The target was a ribosomal-protein-alanine N-acetyltransferase from Actinoplanes, an enzyme of the kind that acetylates the N-termini of ribosomal proteins.

Target sequence: MPDGFVIRDAVPGDRDAVLSFWPHPDRFDRRLASSVSGEESLLVAVHGDLTAGIVGIRWDGGCDDAARPLLYALEIRAEQRGRGGGTALIRHVAGLVADRGFAELTLEVEVANAGAIRLYHRLGFVTAGPHRHVWHSGKSCGIADVLIMHGGAGDLARR

The site combined the target's strands around Val134, His136, Cys141 and Ile143 with a polar area around Arg31, Arg58 and Asp64. The binder was a helical, 65-residue minibinder.

Starting sequence: MKFSEYTEEQKEVVYQEWIAKLDKAKTSVEYSAVLVEFDEKYGNEGLAIFLNANPKVSARLNRFA

Structure prediction before any mutation:
């Protein structure tokens, strides 16, 4: 088991700590609200008193694939990287996904993010295909190239 | 002719046409593909104008993110 990481649901009191390494206040507030309503789950990894990481689950697969919940927003505080926090979060998510009766989960990762892709491959995710993700923020928009990856929930959980 | 040079009436005709296409999309992949097609036809500036003028389209797109 990863040393000293506790995985739990995010609460409003986590906001300042999460924003210190994931500075997206509108996204945090939206995702937390969706987790309260039950449409999503939002989790934090805590090491001692330090909030070290965050991850979300969209139980509807991001509207694309009702058979595969979507893992999203995985971020580890920079000074906590390489200590197994990302693996701990992914394994916890996989356990929750399996407990709800899903065989697999899915994620999207930018093609340029070689480190994350390498981690996901190591954990047992496989590339399912490319996707062109359209974004709109403020008055600007663009297109990002991402990979869709799938993982077996039981295998990833390794219970 | 650049999409920015269309009259407001001409833009509105295009908006309704493409909103109808987007309403048929069942997945985020399908939704994005329609917007990529818009980008190919009208350019990034045109896509920005479309998304800025149609907040329900942008809101649905942002729920996928």
């Amino acid at each position: 088991m990863p040393d000293g990481f506790v995985i739990r649901d995010a609460v409003p009191g986590d906001r300042d700590a999460v924003l210190s390494f994931w500075p997206h206040p509108d996204r945090f507030d939206r995702r937390l609200a969706s987790s309260v309503s039950g449409e999503e789950s939002l989790l934090v990894a805590v090491h001692g008193d330090l909030t070290a990481g965050i991850v979300g689950i969209r139980w509807d697969g991001g509207c694309d694939d009702a058979a595969r919940p979507l893992l999203y927003a995985l971020e580890i505080r920079a000074e906590q990287r390489g200590r197994g926090g990302g693996t701990a979060l992914i394994r916890h998510v996989a356990g929750l996904v399996a407990d709800r009766g899903f065989a697999e989960l899915t994620l999207e990762v930018e093609v340029a993010n070689a480190g994350a892709i390498r981690l996901y491959h190591r954990l047992g995710f496989v590339t399912a295909g490319p996707h062109r993700h359209v974004w709109h923020s403020g008055k600007s928009c663009g297109i990002a190239d991402v990979l869709i990856m799938h993982g077996g929930a039981g295998d990833l959980a390794r219970r | 002719m650049k999409f920015s040079e269309y009259t407001e009436e001409q833009k509105e005709v295009v908006y309704q046409e493409w909103i109808a296409k987007l309403d048929k999309a069942k997945t985020s992949v399908e939704y994005s593909a329609v917007l990529v097609e818009f980008d190919e036809k009208y350019g990034n500036e045109g896509l920005a104008i479309f998304l800025n003028a149609n907040p329900k389209v942008s809101a649905r797109l942002n729920r996928f993110a």

Every structure, and every effect of a mutation, was computed rather than measured.

## Mutant 1: p.Glu40Leu and p.Leu47Glu

With p.Glu40Leu and p.Leu47Glu, the binder was predicted to fall far short of the running best, still the starting design. Its Glu40 had only grazed target Arg132, while Leu47 had rested on target Cys141. No reliable pose emerged for the mutant. Putting a charge at a nonpolar contact may have hurt, but neither mutation was isolated.

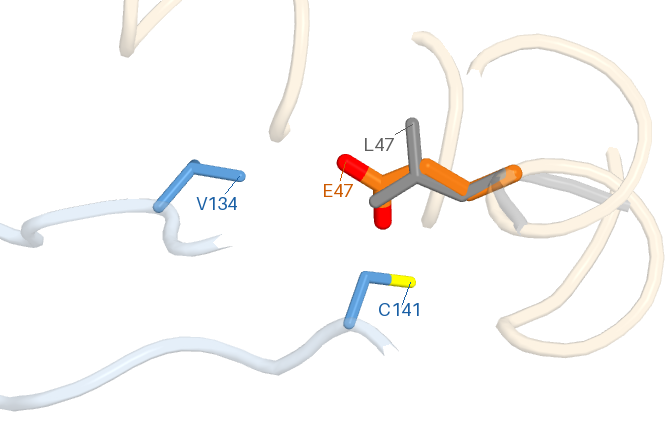
Binder p.Leu47Glu overlaid on the earlier pose near target Val134 and Cys141, with the old side chain gray, the new one orange and target residues blue. In every panel, a dashed line is a polar contact in that particular model; only those that persist from model to model count as bonds in the text.

## Mutant 2: p.Leu51Ile and p.Asn62Leu

The p.Leu51Ile and p.Asn62Leu variant had about the same predicted affinity and was not kept. Binder Ile51 covered target His136 and Cys141 just as leucine had. Leu62 turned a glancing contact with target Arg30 into packing, while binder Ser58 lost its hydrogen bond to His136.

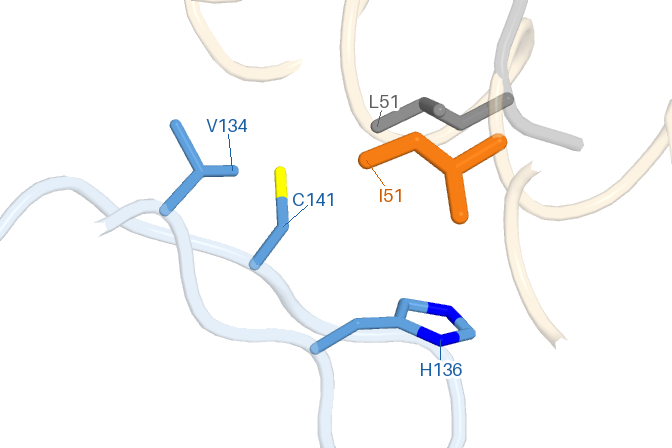
Binder p.Leu51Ile beside target Val134, His136 and Cys141.

## Mutant 3: p.Ser28Asp and p.Phe64Arg

Under p.Ser28Asp and p.Phe64Arg, predicted binding was far better, and this became the running best. Like serine, binder Asp28 hydrogen-bonded with target Asp64 in helix 2's contact area, and it added packing against Cys63 and Asp64. Binder Arg64 gave up phenylalanine's contacts with target Arg58 and Cys63. Each new side chain sat near a like charge, so the contacts did not readily explain the gain.

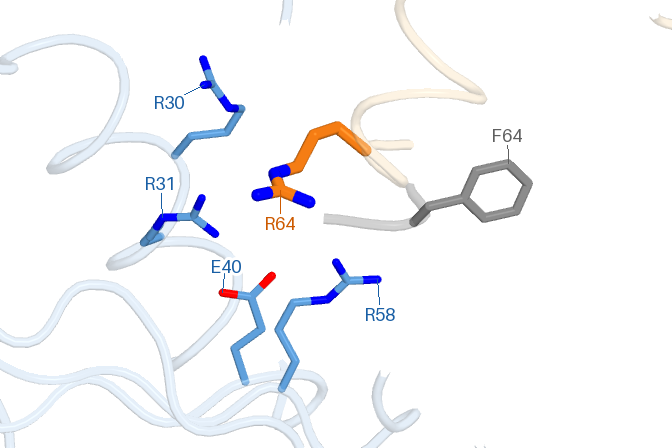
Binder p.Phe64Arg near target Arg30, Arg31, Glu40 and Arg58, with the old binder overlaid on the new pose.

## Mutant 4: p.Asn52Gln and p.Asn62Tyr

The binder with p.Asn52Gln and p.Asn62Tyr was expected to bind far less tightly. Its Asn52 had hydrogen-bonded to target His136 and the Lys139 backbone; the longer glutamine bonded to the Gly138 backbone instead. Binder Tyr62, replacing a barely engaged asparagine, lay against target Arg58, Cys63, Leu70, Glu108 and His133 in a shifted pose. That extra contact did not rescue the pair.

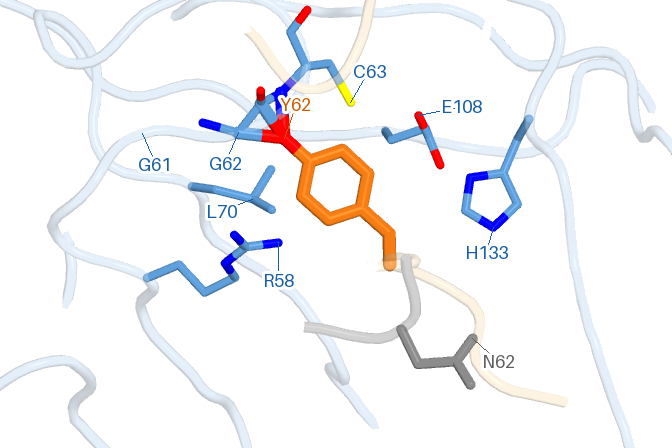
Binder p.Asn62Tyr near target Arg58, Cys63, Leu70, Glu108 and His133, with the old binder overlaid on the new pose.

## Mutant 5: p.Val36Asn

The p.Val36Asn variant lost much of its predicted affinity. In the binder's second helix, Val36 had nestled against target Arg132 and Ile143. Asparagine traded that packing for a hydrogen bond to the Arg132 backbone, apparently a poor exchange at a spot suited to a nonpolar side chain.

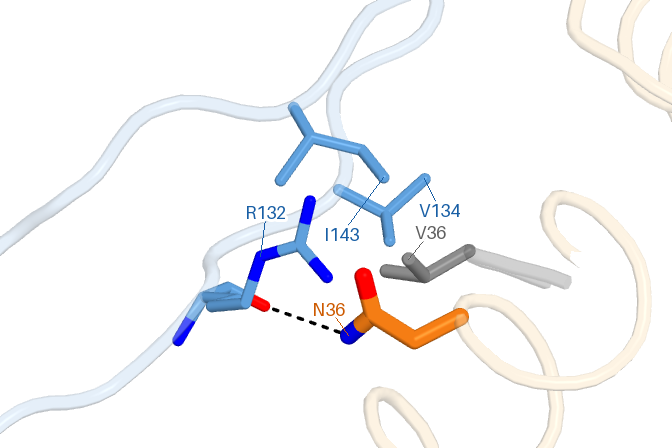
Binder p.Val36Asn beside target Arg132, Val134 and Ile143.

## Mutant 6: p.Ser58His and p.Arg63Met

When p.Ser58His and p.Arg63Met went in, computed affinity fell sharply. Binder His58 preserved serine's hydrogen bond and packing with target His136. Met63 removed a positive charge beside target Arg58, dropped the packing there, and bonded through its backbone to Arg31 and Arg58. These changes gave no clear reason for so large a loss.

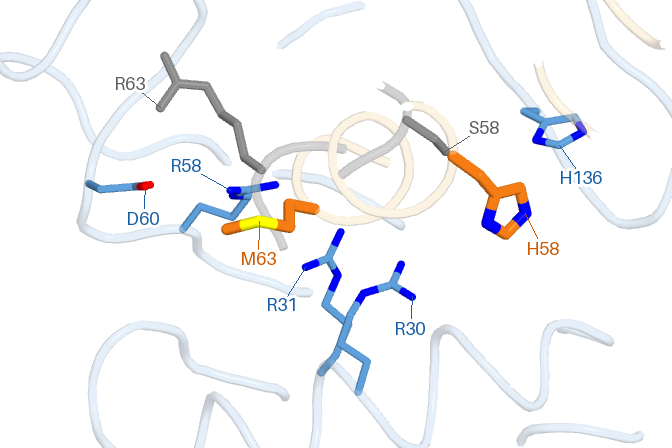
Binder p.Arg63Met and p.Ser58His near target Arg30, Arg31, Arg58 and His136.

## Mutant 7: p.Asp39Trp

With p.Asp39Trp, the binder was predicted to underperform the running best by a wide margin. Tryptophan leaned on target Ile143 as aspartate had and found no new partner, while binder Asp28 rearranged its contacts. The ring may have been too bulky, or the negative charge may have mattered near target Arg132.

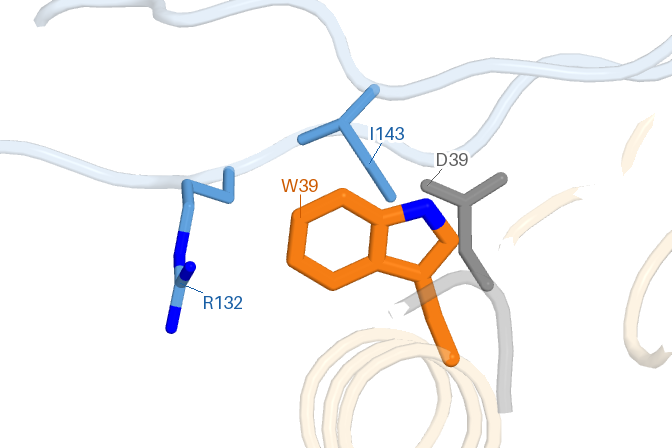
Binder p.Asp39Trp beside target Arg132 and Ile143.

## Mutant 8: p.Leu61Asn and p.Arg63Ser

All told, the p.Leu61Asn and p.Arg63Ser variant was predicted to bind more weakly. In the binder's terminal loop, Asn61 replaced packing on target Val134 with a hydrogen bond to its backbone. Ser63 shed both the repulsion and the packing with target Arg58, bonding to it through the main chain. Lost packing at either position could have been responsible.

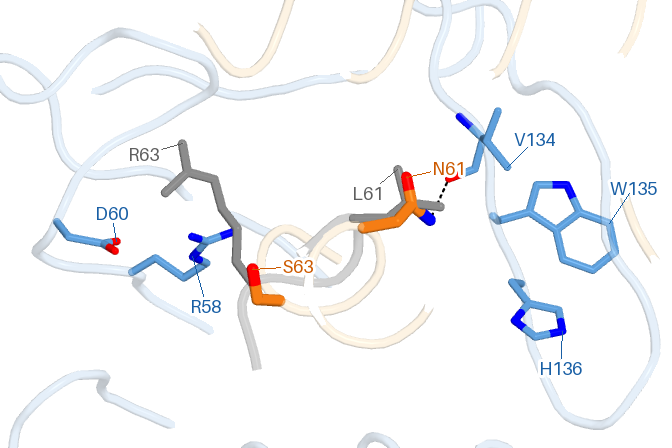
Binder p.Leu61Asn and p.Arg63Ser near target Arg58, Val134, Trp135 and His136.

## Mutant 9: p.Asp28Gln and p.Leu47Thr

Under p.Asp28Gln and p.Leu47Thr, modelled binding was far worse. Of aspartate's contacts with target Cys63 and Asp64, binder Gln28 retained only a backbone hydrogen bond to Asp64. The smaller, more polar Thr47 still reached target Cys141, but binder Leu51 no longer did. Both patches seemed to loosen.

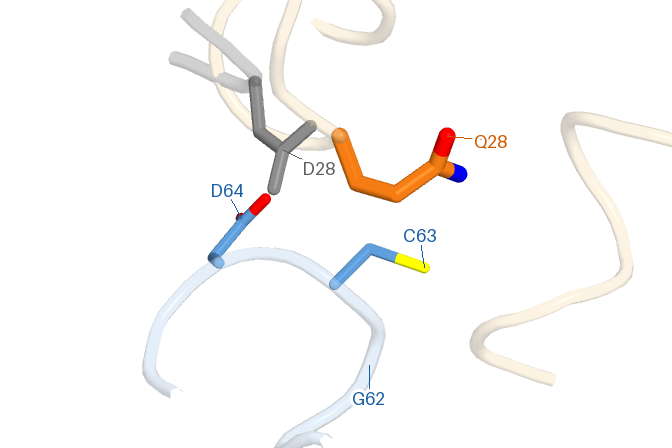
Binder p.Asp28Gln beside target Gly62, Cys63 and Asp64.

## Mutant 10: p.Leu51Val and p.Arg63Tyr

The binder with p.Leu51Val and p.Arg63Tyr was expected to bind more tightly, and it became the running best. Its Val51 maintained leucine's contacts with target His136 and Cys141. Where binder Arg63 had pressed against the like-charged target Arg58, Tyr63 packed among Arg31, Glu40, Arg58, Leu70 and Tyr72, hydrogen-bonding to Arg31 and Glu40.

The pose shifted, and binder Asp28 formed a salt bridge with target Arg58. A ring with a polar tip plausibly suited this mixed pocket, since methionine and serine had also removed the charge without a gain. None of those mutations was tested alone, however.

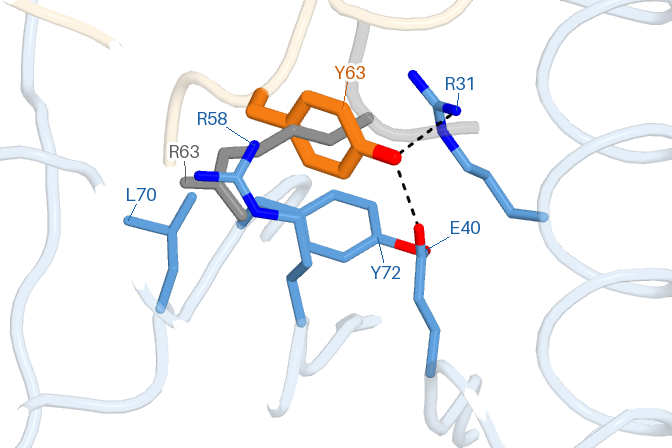
Binder p.Arg63Tyr among target Arg31, Glu40, Arg58, Leu70 and Tyr72, with the old binder overlaid on the new pose.

## Mutant 11: p.Leu47Phe and p.Val51Ile

The p.Leu47Phe and p.Val51Ile variant suffered a large drop in predicted affinity. Binder Phe47 extended leucine's contact with target Cys141 to Val134, while Ile51 kept valine's partners. Isoleucine had been tolerated in mutant 2, so crowding by the ring was the likelier cause, though the surrounding design had changed.

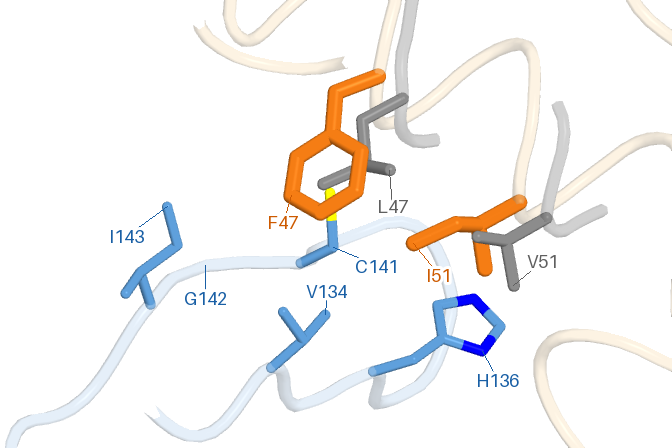
Binder p.Leu47Phe and p.Val51Ile near target Val134, His136, Cys141 and Ile143.

## Mutant 12: p.Val29Trp and p.Ala65Glu

When p.Val29Trp and p.Ala65Glu were introduced, computed affinity fell steeply. Binder Trp29 reached additional target residues, Glu108 and Ile148, but lost valine's backbone bond with Cys63. The binder's terminal Ala65 had paired its backbone with target Leu74 and Glu108 and touched Leu107; glutamate met Arg27 and His133 instead. The larger side chains probably disrupted close backbone pairing.

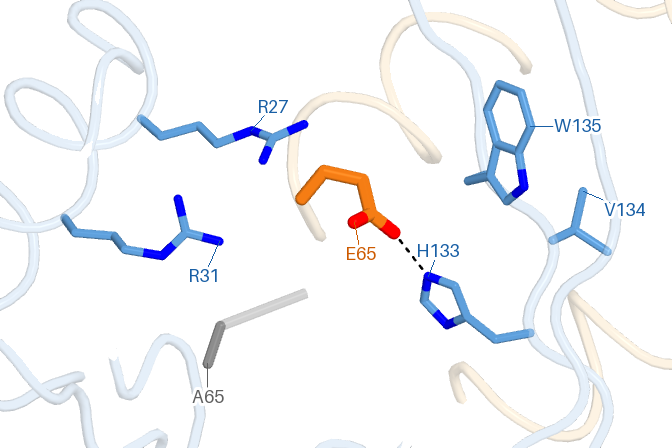
Binder p.Ala65Glu near target Arg27, Arg31 and His133, with the old binder overlaid on the new pose.

## Mutant 13: p.Leu35Tyr and p.Leu61Met

With p.Leu35Tyr and p.Leu61Met, the binder was predicted to trail the running best by far. Both replacements stayed on target Val134, and Met61 also reached His136, while binder Ala59 lost contact with target Arg30. Such modest changes left the loss largely unexplained.

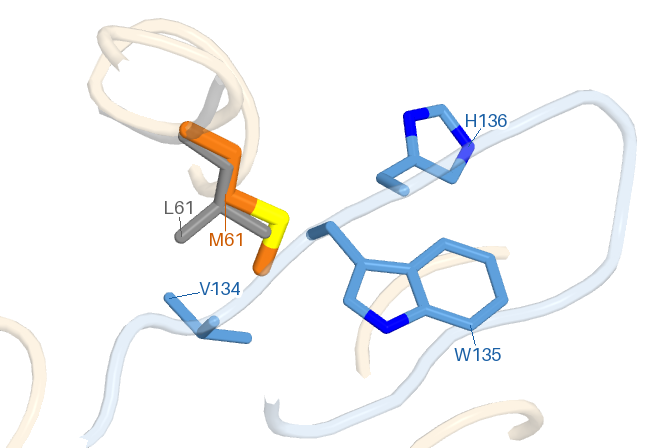
Binder p.Leu61Met beside target Val134, Trp135 and His136.

## Mutant 14: p.Lys26Arg and p.Arg64Met

The p.Lys26Arg and p.Arg64Met variant was modelled as binding far more weakly. Binder position 26 went from brushing target Gly62 to having no stable contact. In the running best, binder Arg64 formed a salt bridge with target Glu110, paired its backbone with Ala73 and lay against His133, Trp135 and Val146. Methionine merely skimmed Arg58 and His133, making the loss of that charged anchor the likelier explanation.

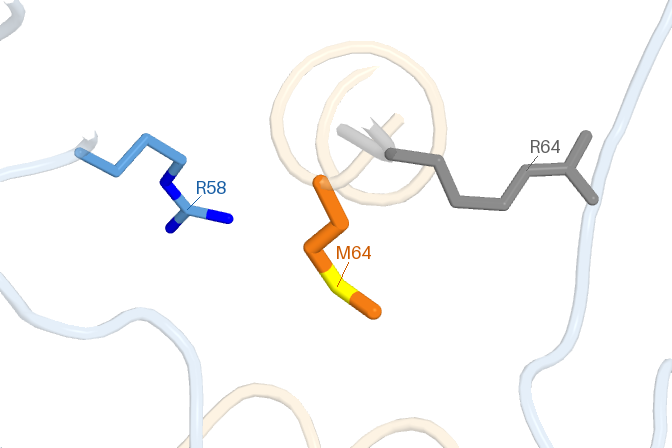
Binder p.Arg64Met near target Arg58, with the old binder overlaid on the new pose.

## Mutant 15: p.Ser32His

Under p.Ser32His, predicted binding was better, and the mutation was carried forward. Binder Ser32 had scarcely reached the target strand from His131 to Val134. Histidine packed against His131, His133 and Val134 and hydrogen-bonded to the Val134 backbone. Its ring apparently filled spare room while supplying a polar partner for the strand.

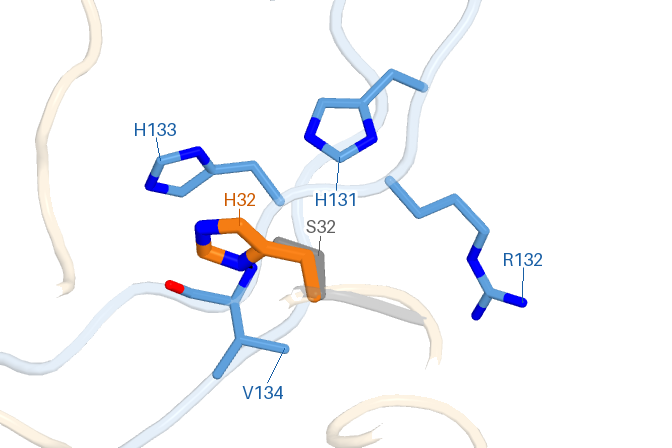
Binder p.Ser32His beside target His131, Arg132, His133 and Val134.

## Mutant 16: p.Asp28Thr

The binder with p.Asp28Thr was expected to bind less tightly than the running best. Threonine preserved the backbone bonds with target Gly62 and Cys63 but lost the Arg58 salt bridge and the packing on Cys63. Those interactions seemed to outweigh aspartate's unfavorable closeness to target Glu108.

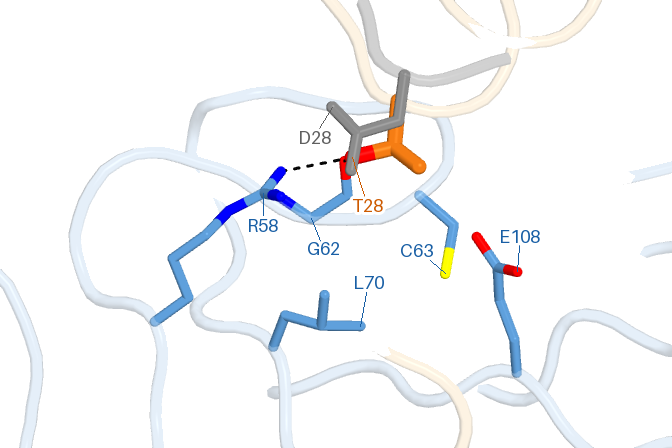
Binder p.Asp28Thr near target Arg58, Gly62, Cys63 and Glu108.

## Mutant 17: p.Glu40Ser

The p.Glu40Ser variant roughly held its predicted affinity and was not adopted. Binder Glu40 had only grazed target Arg132, and serine made no lasting contact, consistent with a peripheral position.

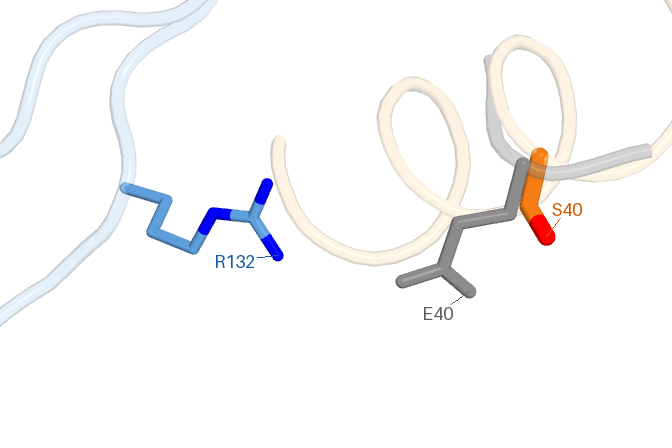
Binder p.Glu40Ser near target Arg132.

## What the target wants

The best design was mutant 15, carrying p.Ser28Asp, p.Ser32His, p.Leu51Val, p.Arg63Tyr and p.Phe64Arg. It had a confidently modelled interface and was predicted to bind far better than the starting design.

Final sequence: MKFSEYTEEQKEVVYQEWIAKLDKAKTDVEYHAVLVEFDEKYGNEGLAIFVNANPKVSARLNYRA

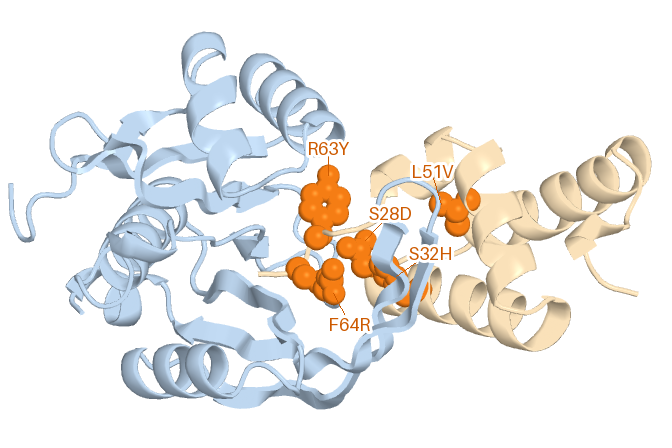
The final complex, with the target pale blue, the binder pale orange and side chains that differ from the start as orange spheres.

The predictions favored a binder tail with Tyr63 in the pocket around target Arg31, Glu40 and Arg58, Arg64 against target Glu110, and a small Ala65 allowing backbone pairing. On the binder's second helix, they favored an acidic residue at 28 facing target Arg58, histidine at 32 against the His131 strand, and nonpolar valine at 36 against target Ile143.

Around target Val134, His136 and Cys141, they favored aliphatic side chains at binder positions 35, 47, 51 and 61, plus Asn52 for hydrogen bonding, although that evidence came from paired mutations. Binder positions 40 and 51 appeared to allow some variation.

The predictions argued against trading packing for a polar contact at binder position 36, neutralizing 28 or 64, and placing large rings at 39 or, less certainly, at 29, 35 and 47. Added bulk looked most useful where it filled available space and also made a hydrogen bond.